# Minibinder variants against bacterial peptide deformylase

The target is bacterial peptide deformylase.

Target sequence: MPLKERFKLRIYGDPILRRKTEEIKEFNDSLSSLVERMIKVMFEKDGIGLAAPQVGISKRIAVVLKDNEPKVLINPTVVEASTDMVEEKEGCLSFPEIYEVIKRPRWVKVKAFDLDGKEYLIEGEGLLARALLHEIDHLDGKLIIDYLSPARRAIIKSKMRKLWAK

Starting binder: NFSEATRKAVEKVLKKAAKKLGYDFKDIKKELDKDMIEVLAAIIDEFEENGPEESKEILQEMKDLLEELEAQQ

Folding the sequences together gives this model.
């Protein structure tokens, strides 16, 4: 089956983007296959990160690019973040053509598990820090519109509603 | 292309709606420059969902104005 039929990118309005993700307890071949498919979608859509809810899977899995290499984030948690903050334009594959200035820590340290269930730490600064936090937000049901003024959020919600109407 | 008078009428009603929703009208005004009908429709939707019940007059004013604008296209 083509990836797009079962692994279709979900856009804002889909309830799965707000759902609480389930932590991974078993590190098996099915998980590895899922992650491989997520990485393919991330590259296909020209993204620097992707969270499982964005492809219809309510599991605590994300992938990000670090130095052009995909890194797998199973059950990620932020263990440290800088108090120094950066405002930069941020987009999301689940909000086509929307780019907003989002304030985030300049630096972050994240604890995650790899596909073998081995714990590791990943540190990011600048774009990588932003990507890590963006993907972890998805796993917590938090979206870029949650950082915006109520008025701007209402306008974006309306735009996305029209996309759903097709 | 909408007239300056039309733009002012839209701003006047949206300023009232923004006050009732607890929105900063400055944020709405920025988006009006891009697409006045889209913004008005969006605020109508938000007002229907979250607006105060005692403010139905403002909602109706917005709906009437939206119909007028759409008829001009």
């Amino acid at each position: 089956m083509p990836l797009k039929e079962r692994f279709k990118l979900r856009i804002y309005g889909d309830p799965i983007l707000r759902r609480k993700t389930e932590e991974i307890k078993e590190f098996n071949d099915s998980l590895s296959s899922l992650v491989e498919r997520m990485i393919k979608v991330m590259f296909e859509k020209d993204g620097i990160g992707l969270a499982a809810p964005q492809v219809g899977i309510s599991k605590r899995i994300a992938v990000v690019l670090k130095d052009n290499e995909p890194k797998v984030l199973i059950n990620p948690t932020v263990v440290e973040a800088s108090t120094d903050m950066v405002e930069e334009k941020e987009g999301c594959l689940s909000f086509p053509e929307i780019y907003e200035v989002i304030k985030r820590p300049r630096w972050v340290k994240v604890k995650a598990f790899d596909l073998d269930g081995k714990e590791y730490l990943i540190e990011g600064e600048g774009l990588l820090a932003r990507a890590l936090l963006h993907e972890i937000d998805h796993l917590d049901g938090k979206l870029i519109i949650d950082y915006l003024s109520p008025a701007r959020r209402a306008i974006i919600k309306s735009k996305m509603r029209k996309l759903w109407a097709k | 292309n909408f007239s300056e008078a039309t733009r002012k009428a839209v701003e006047k009603v949206l300023k009232k709606a923004a006050k009732k929703l607890g929105y900063d009208f400055k944020d709405i005004k920025k988006e009006l420059d891009k697409d006045m009908i889209e913004v008005l429709a969006a605020i109508i939707d938000e007002f229907e969902e979250n607006g105060p019940e005692e403010s139905k007059e403002i909602l109706q004013e917005m709906k009437d104005l939206l119909e007028e604008l759409e008829a001009q296209q």

All structures and outcomes here are computed predictions, and none has been tested by experiment.

## Helices 2 and 3 and the loop at position 23

Q: Do the binder replacements I28->F and A42->S weaken or strengthen its predicted grip?

A: They weaken it, so the starting design remains the current lead, on which the next variant is built. F28 rests against the target's A151, which I28 only grazes, and S42 meets the target's I155 as alanine does. However, the binder's D45 loses its salt bridge to the target's R161. A polar serine may suit I155 poorly, but neither replacement is tried alone.

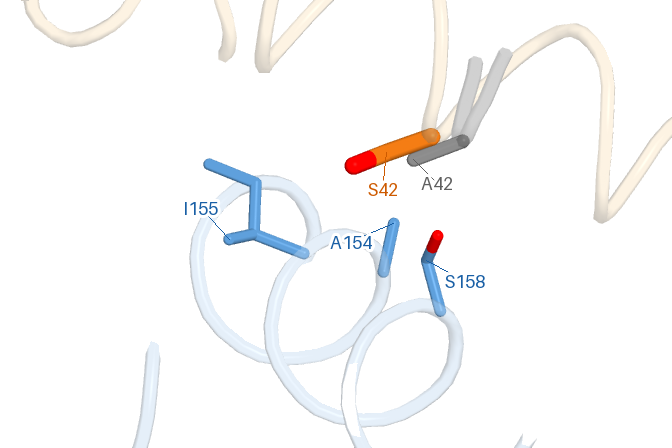
A42->S beside the target's A154, I155 and S158, with the old side chain gray, the new one orange and target residues blue. Only one of the repeated predictions is pictured each time, with dashes for its possible hydrogen bonds; a bond that most other predictions lack is treated as absent in the text.

Q: What is the binding consequence of Y23->M?

A: Predicted binding is enhanced, and this variant becomes the current lead. The loop tyrosine lies against the target's P150, A151 and A154, while methionine gives up A154. The binder's E49 also gains a salt bridge to the target's K157. A flexible, nonpolar chain may fit this small hydrophobic patch more easily than a rigid ring.

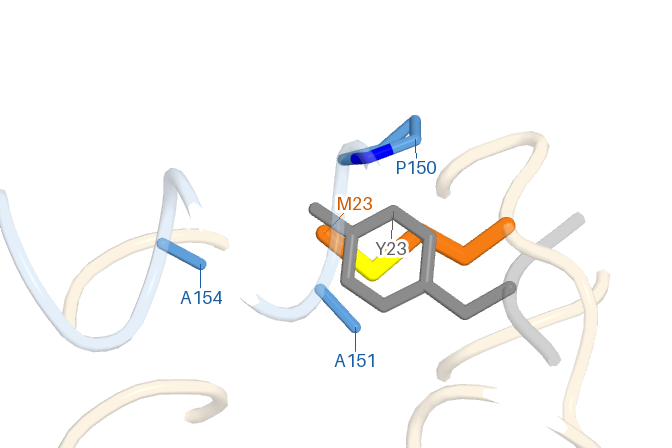
Y23->M with the target's P150, A151 and A154.

Q: Is predicted binding increased, decreased or unchanged by I28->V with V39->T?

A: Sharply decreased. In the current lead, I28 just brushes the target's A151 and V39 its I155. The variant has no reliable placement on the target, and such light contacts do not explain so large a loss.

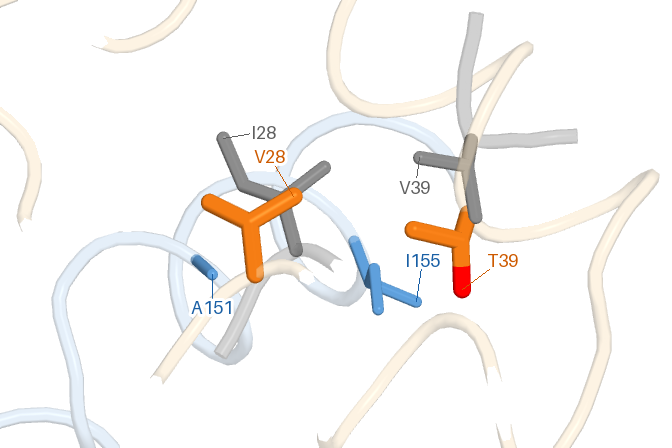
I28->V and V39->T with the target's A151 and I155.

## Charged positions on helices 2 and 3

Q: Suppose E31->K and A41->I are swapped in. Is that an upgrade?

A: No, a large predicted downgrade, with no dependable bound arrangement. E31 forms a salt bridge with the target's R152 and leans on its I155, while A41 skims its S158. Lysine could repel R152 and isoleucine could crowd the interface, but their effects cannot be separated.

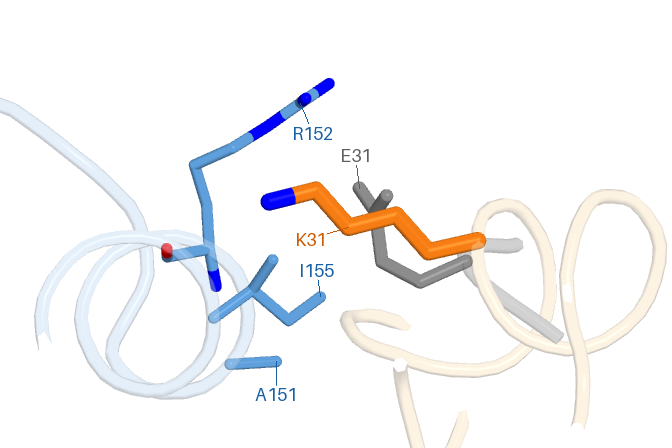
E31->K, laid onto the current lead's pose, with the target's A151, R152 and I155.

Q: How does predicted affinity change with D27->T and E46->R?

A: It falls steeply, and the binder's position becomes uncertain. D27 lightly touches the target's S149 and A151, while E46 lies against its A154 and pairs with its K157. Putting arginine opposite that lysine is a plausible cause, though D27->T may contribute.

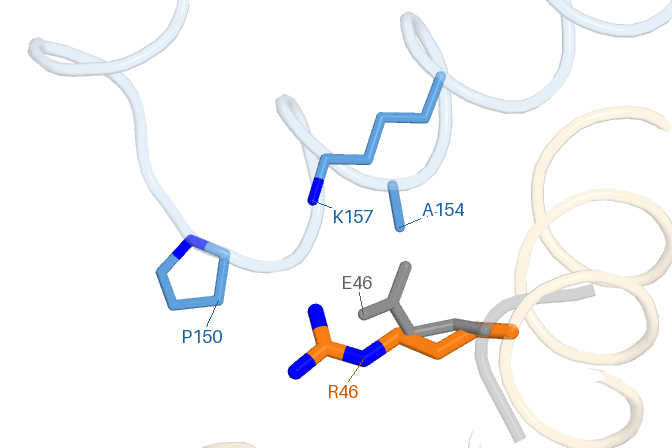
E46->R with the target's P150, A154 and K157.

Q: Do E31->A and D45->N weaken or strengthen the predicted grip?

A: They weaken it greatly, leaving no trustworthy complex. In the current lead, E31 pairs with the target's R152, and D45 pairs with its R161 and hydrogen-bonds to its S158. Neutralizing both probably removes too much attraction to this positively charged helix.

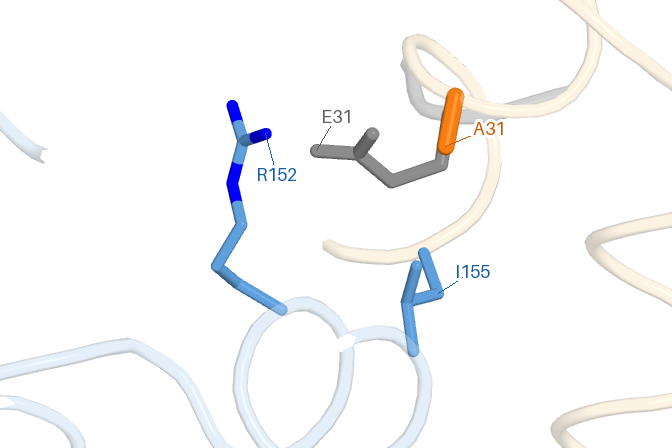
E31->A, laid onto the current lead's pose, with the target's R152 and I155.

Q: What does E31->D mean for binding?

A: Predicted binding is reduced. Aspartate keeps both the salt bridge to the target's R152 and the contact with its I155, so lost contacts do not explain the result. Glutamate's extra methylene may let it reach both more comfortably.

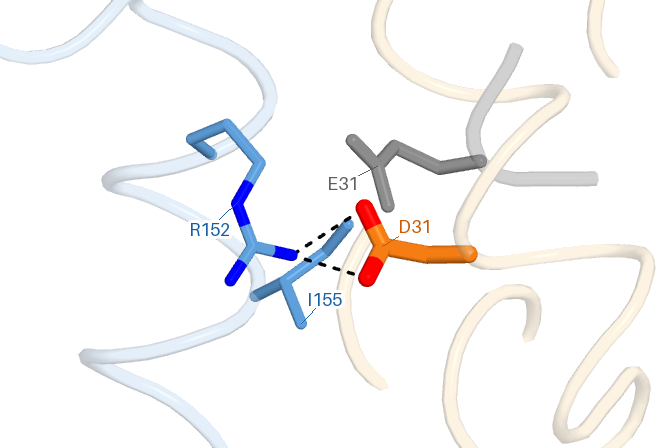
E31->D with the target's R152 and I155.

Q: Does D45->Y leave predicted binding increased, decreased or unchanged?

A: Essentially unchanged, and the replacement is not kept. Tyrosine gives up the hydrogen bond to the target's S158 and the salt bridge to its R161, lying against that arginine instead. The binder's E49 also loses the target's K157. Packing a ring against arginine may offset these losses.

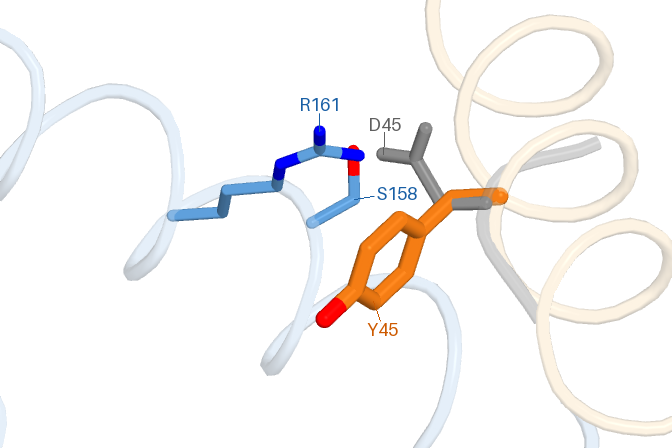
D45->Y with the target's S158 and R161.

## Outlying positions and the end of helix 3

Q: Would S3->E with K30->E be an upgrade?

A: No, a predicted downgrade. Neither position, in the binder's opening loop or in helix 2, holds a lasting contact with the target before or after. The contacts offer no explanation, but added negative charge evidently does not help just anywhere.

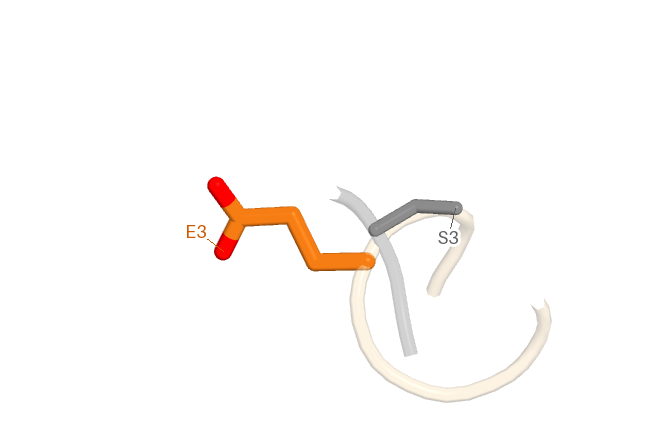
S3->E, with no target residue near enough to draw.

Q: What happens to predicted affinity with F2->Y and M23->Y?

A: It falls. Position 2 makes no sustained contact with the target. Y23 regains the target's A154 and the binder's D27 hydrogen-bonds to its S149, but the binder's E49 loses its bridge to K157. This agrees with the earlier preference for methionine, although F2->Y may play a part.

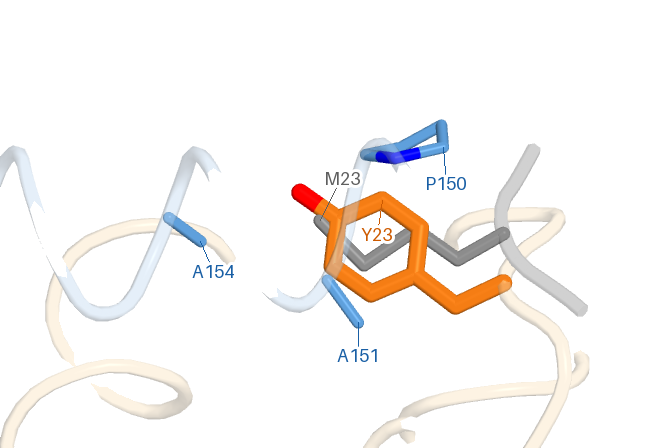
M23->Y with the target's P150, A151 and A154.

Q: Do D45->E and E46->K weaken or strengthen the predicted grip?

A: They weaken it severely. E45 preserves aspartate's links to the target's S158 and R161. K46, however, only grazes the target's A154 and cannot pair with its K157, which the binder's E49 also releases. As with arginine, a positive charge at 46 is the likely problem.

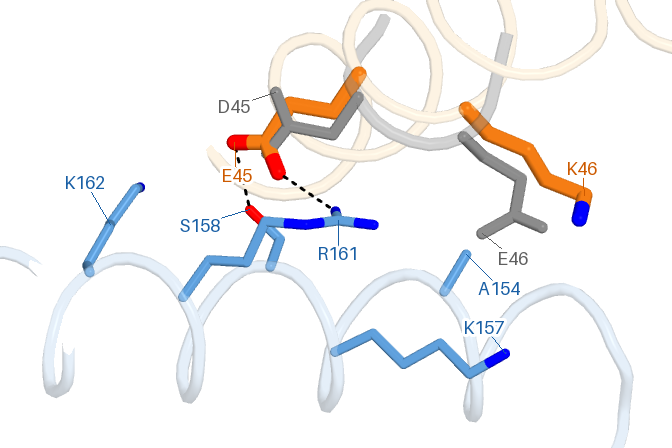
D45->E and E46->K with the target's A154, K157, S158, R161 and K162.

Q: What is the binding consequence of E49->W?

A: Reduced binding is predicted. E49, on helix 3, bridges to the target's K157 and R161, whereas tryptophan finds no stable contact. The binder's E46 loses its bridge to K157 too, suggesting that these glutamates work together.

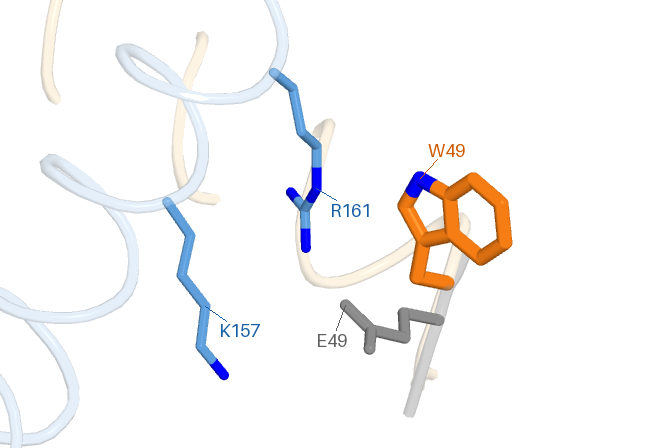
E49->W with the target's K157 and R161.

Q: Is predicted binding increased, decreased or unchanged by D24->S with D45->E?

A: Increased, and both replacements enter the current lead. Loop position 24 has no regular target contact either way. E45 keeps the hydrogen bond to the target's S158 and the salt bridge to its R161, and its longer chain now packs against both. That may explain the gain, though S24 could help indirectly. It also points further toward E46->K as the cause of the earlier loss.

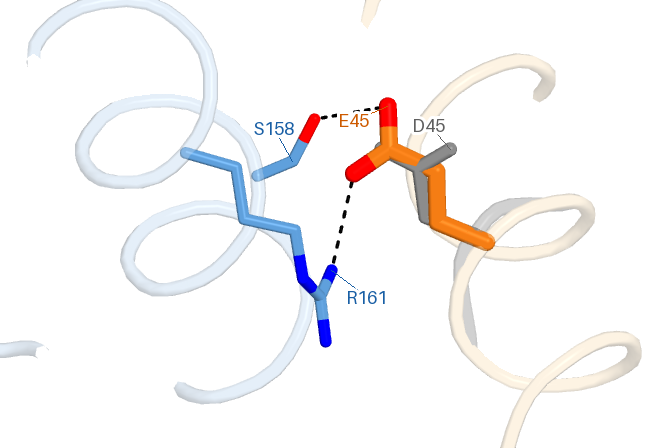
D45->E with the target's S158 and R161.

## Along helix 3 and the loops

Q: Suppose M23->K and E38->D are introduced. Is that an upgrade?

A: No, a major predicted downgrade, without a credible docked position. In the current lead, M23 covers the target's P150 and A151, while E38 lies on its I155 and pairs with its K159. Lysine brings charge to a nonpolar patch and aspartate shortens the reach toward K159, so either could be responsible.

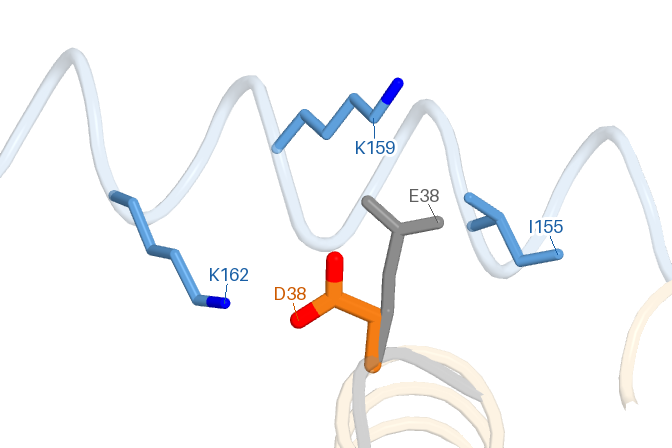
E38->D, laid onto the current lead's pose, with the target's I155, K159 and K162.

Q: How does predicted affinity respond to N1->Q and V39->T?

A: It rises, and this variant becomes the current lead. Position 1 makes no persistent target contact. T39 settles against the target's I155, which valine scarcely reaches, and the binder's E31 gains packing against the target's A151 and R152. Closer seating may be the reason, but neither replacement is isolated. V39->T also appears in the heavy loss alongside I28->V, so either I28->V drives that loss or threonine's effect depends on its surroundings.

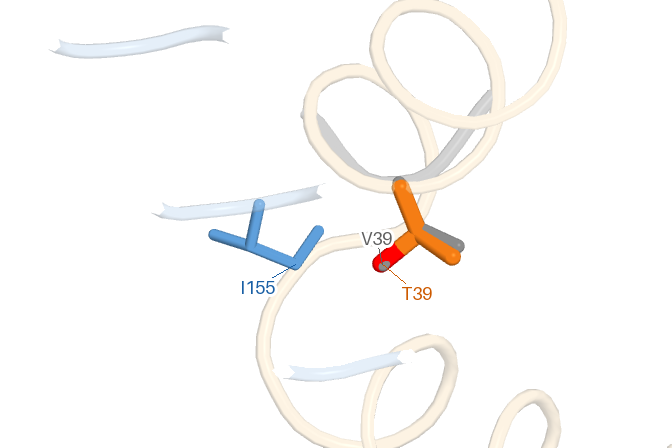
V39->T with the target's I155.

Q: Do E53->P and E57->D weaken or strengthen the predicted grip?

A: Neither, it is about the same, and they are not carried forward. These positions, in a loop and in helix 4, have no consistent contact with the target, which may be why the changes are tolerated.

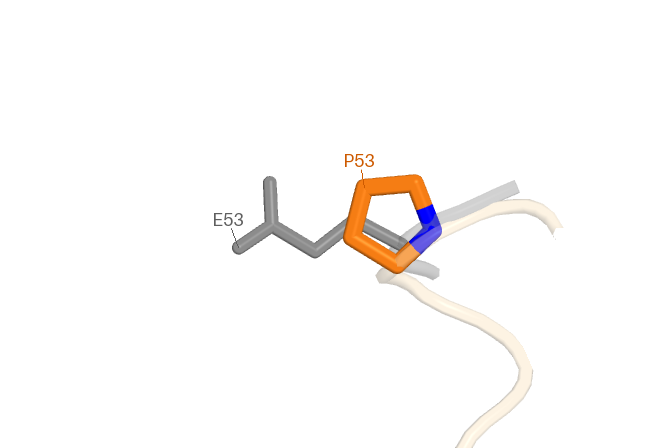
E53->P, with no target residue near enough to draw.

Q: What do E45->S and E46->Q mean for binding?

A: Predicted binding is greatly reduced. S45 loses the target's S158 and hardly reaches its R161. Q46 rests on the target's A154 but forms no salt bridge to its K157, and the binder's E49 loses that lysine too. Dismantling the acidic cluster probably accounts for the drop, though each replacement's share is unknown.

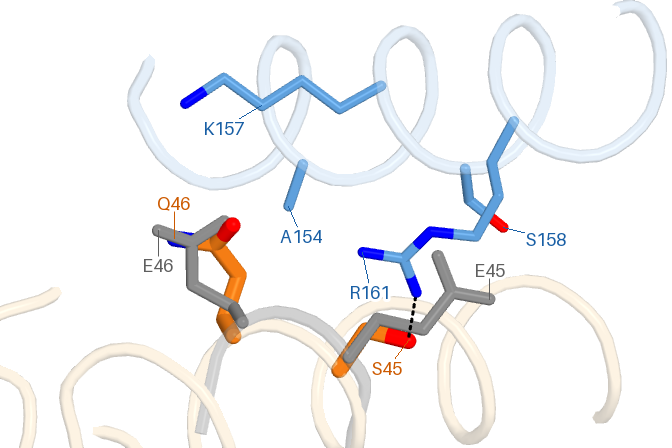
E45->S and E46->Q with the target's A154, K157, S158 and R161.

Q: Does E38->Y leave predicted binding increased, decreased or unchanged?

A: Decreased. Tyrosine spreads across the target's I155, S158, K159 and K162 and hydrogen-bonds to the backbone of K159, while the binder's E45 gains a bridge to K162. Yet glutamate's salt bridge to K159 is gone, and the broader contact apparently does not repay it.

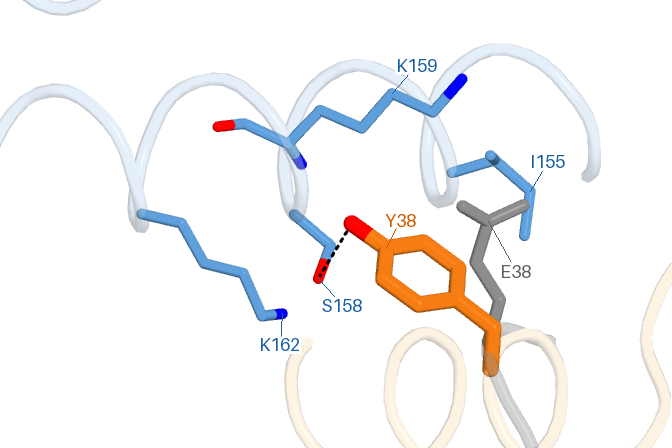
E38->Y with the target's I155, S158, K159 and K162.

Q: Would A42->M be an upgrade?

A: No, a large predicted downgrade, with no convincing bound structure. A42 sits directly against the target's A154 and I155. Methionine probably needs more room than this gap offers and keeps the helices apart.

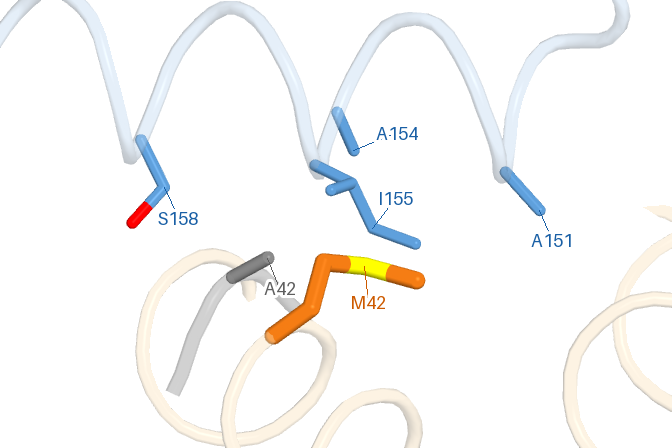
A42->M with the target's A151, A154, I155 and S158.

## The whole interface

The best design overall carries N1->Q, Y23->M, D24->S, V39->T and D45->E. It is predicted to bind far better than the start, with a confidently modelled interface.

Final binder: QFSEATRKAVEKVLKKAAKKLGMSFKDIKKELDKDMIETLAAIIEEFEENGPEESKEILQEMKDLLEELEAQQ

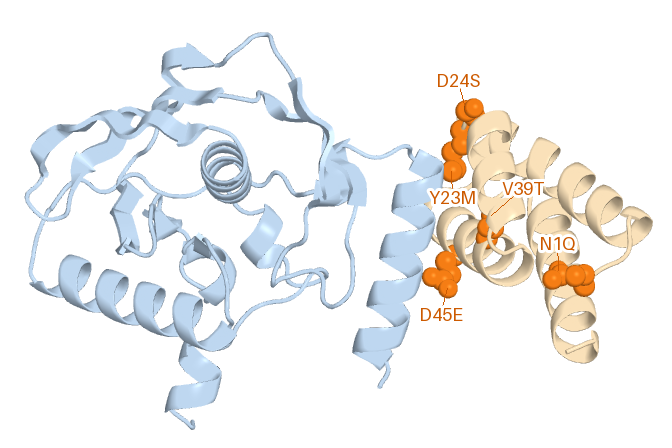
The final complex, with the target pale blue, the binder pale orange and side chains that differ from the start as orange spheres.

The predictions favor a binder that covers the nonpolar residues of the target's helix and meets its positive charges with glutamates. The binder's E31 pairs with the target's R152, E38 with K159, E45 with R161, E46 with K157, and E49 with both K157 and R161. Glutamate does better than aspartate at 31 and possibly at 38 and 45, although tyrosine can stand in for aspartate at 45.

For packing, the predictions favor flexible methionine at binder position 23 over the target's P150 and A151, and small alanine at 42 against its A154 and I155. Threonine at 39 fits beside I155 in the final design. They disfavor bulk at 42, tyrosine at 38, tryptophan at 49 and neutralizing pairs of interface acids. Positive charge at 23, 31 or 46 also appears only in much weaker predicted binders, though always alongside another replacement.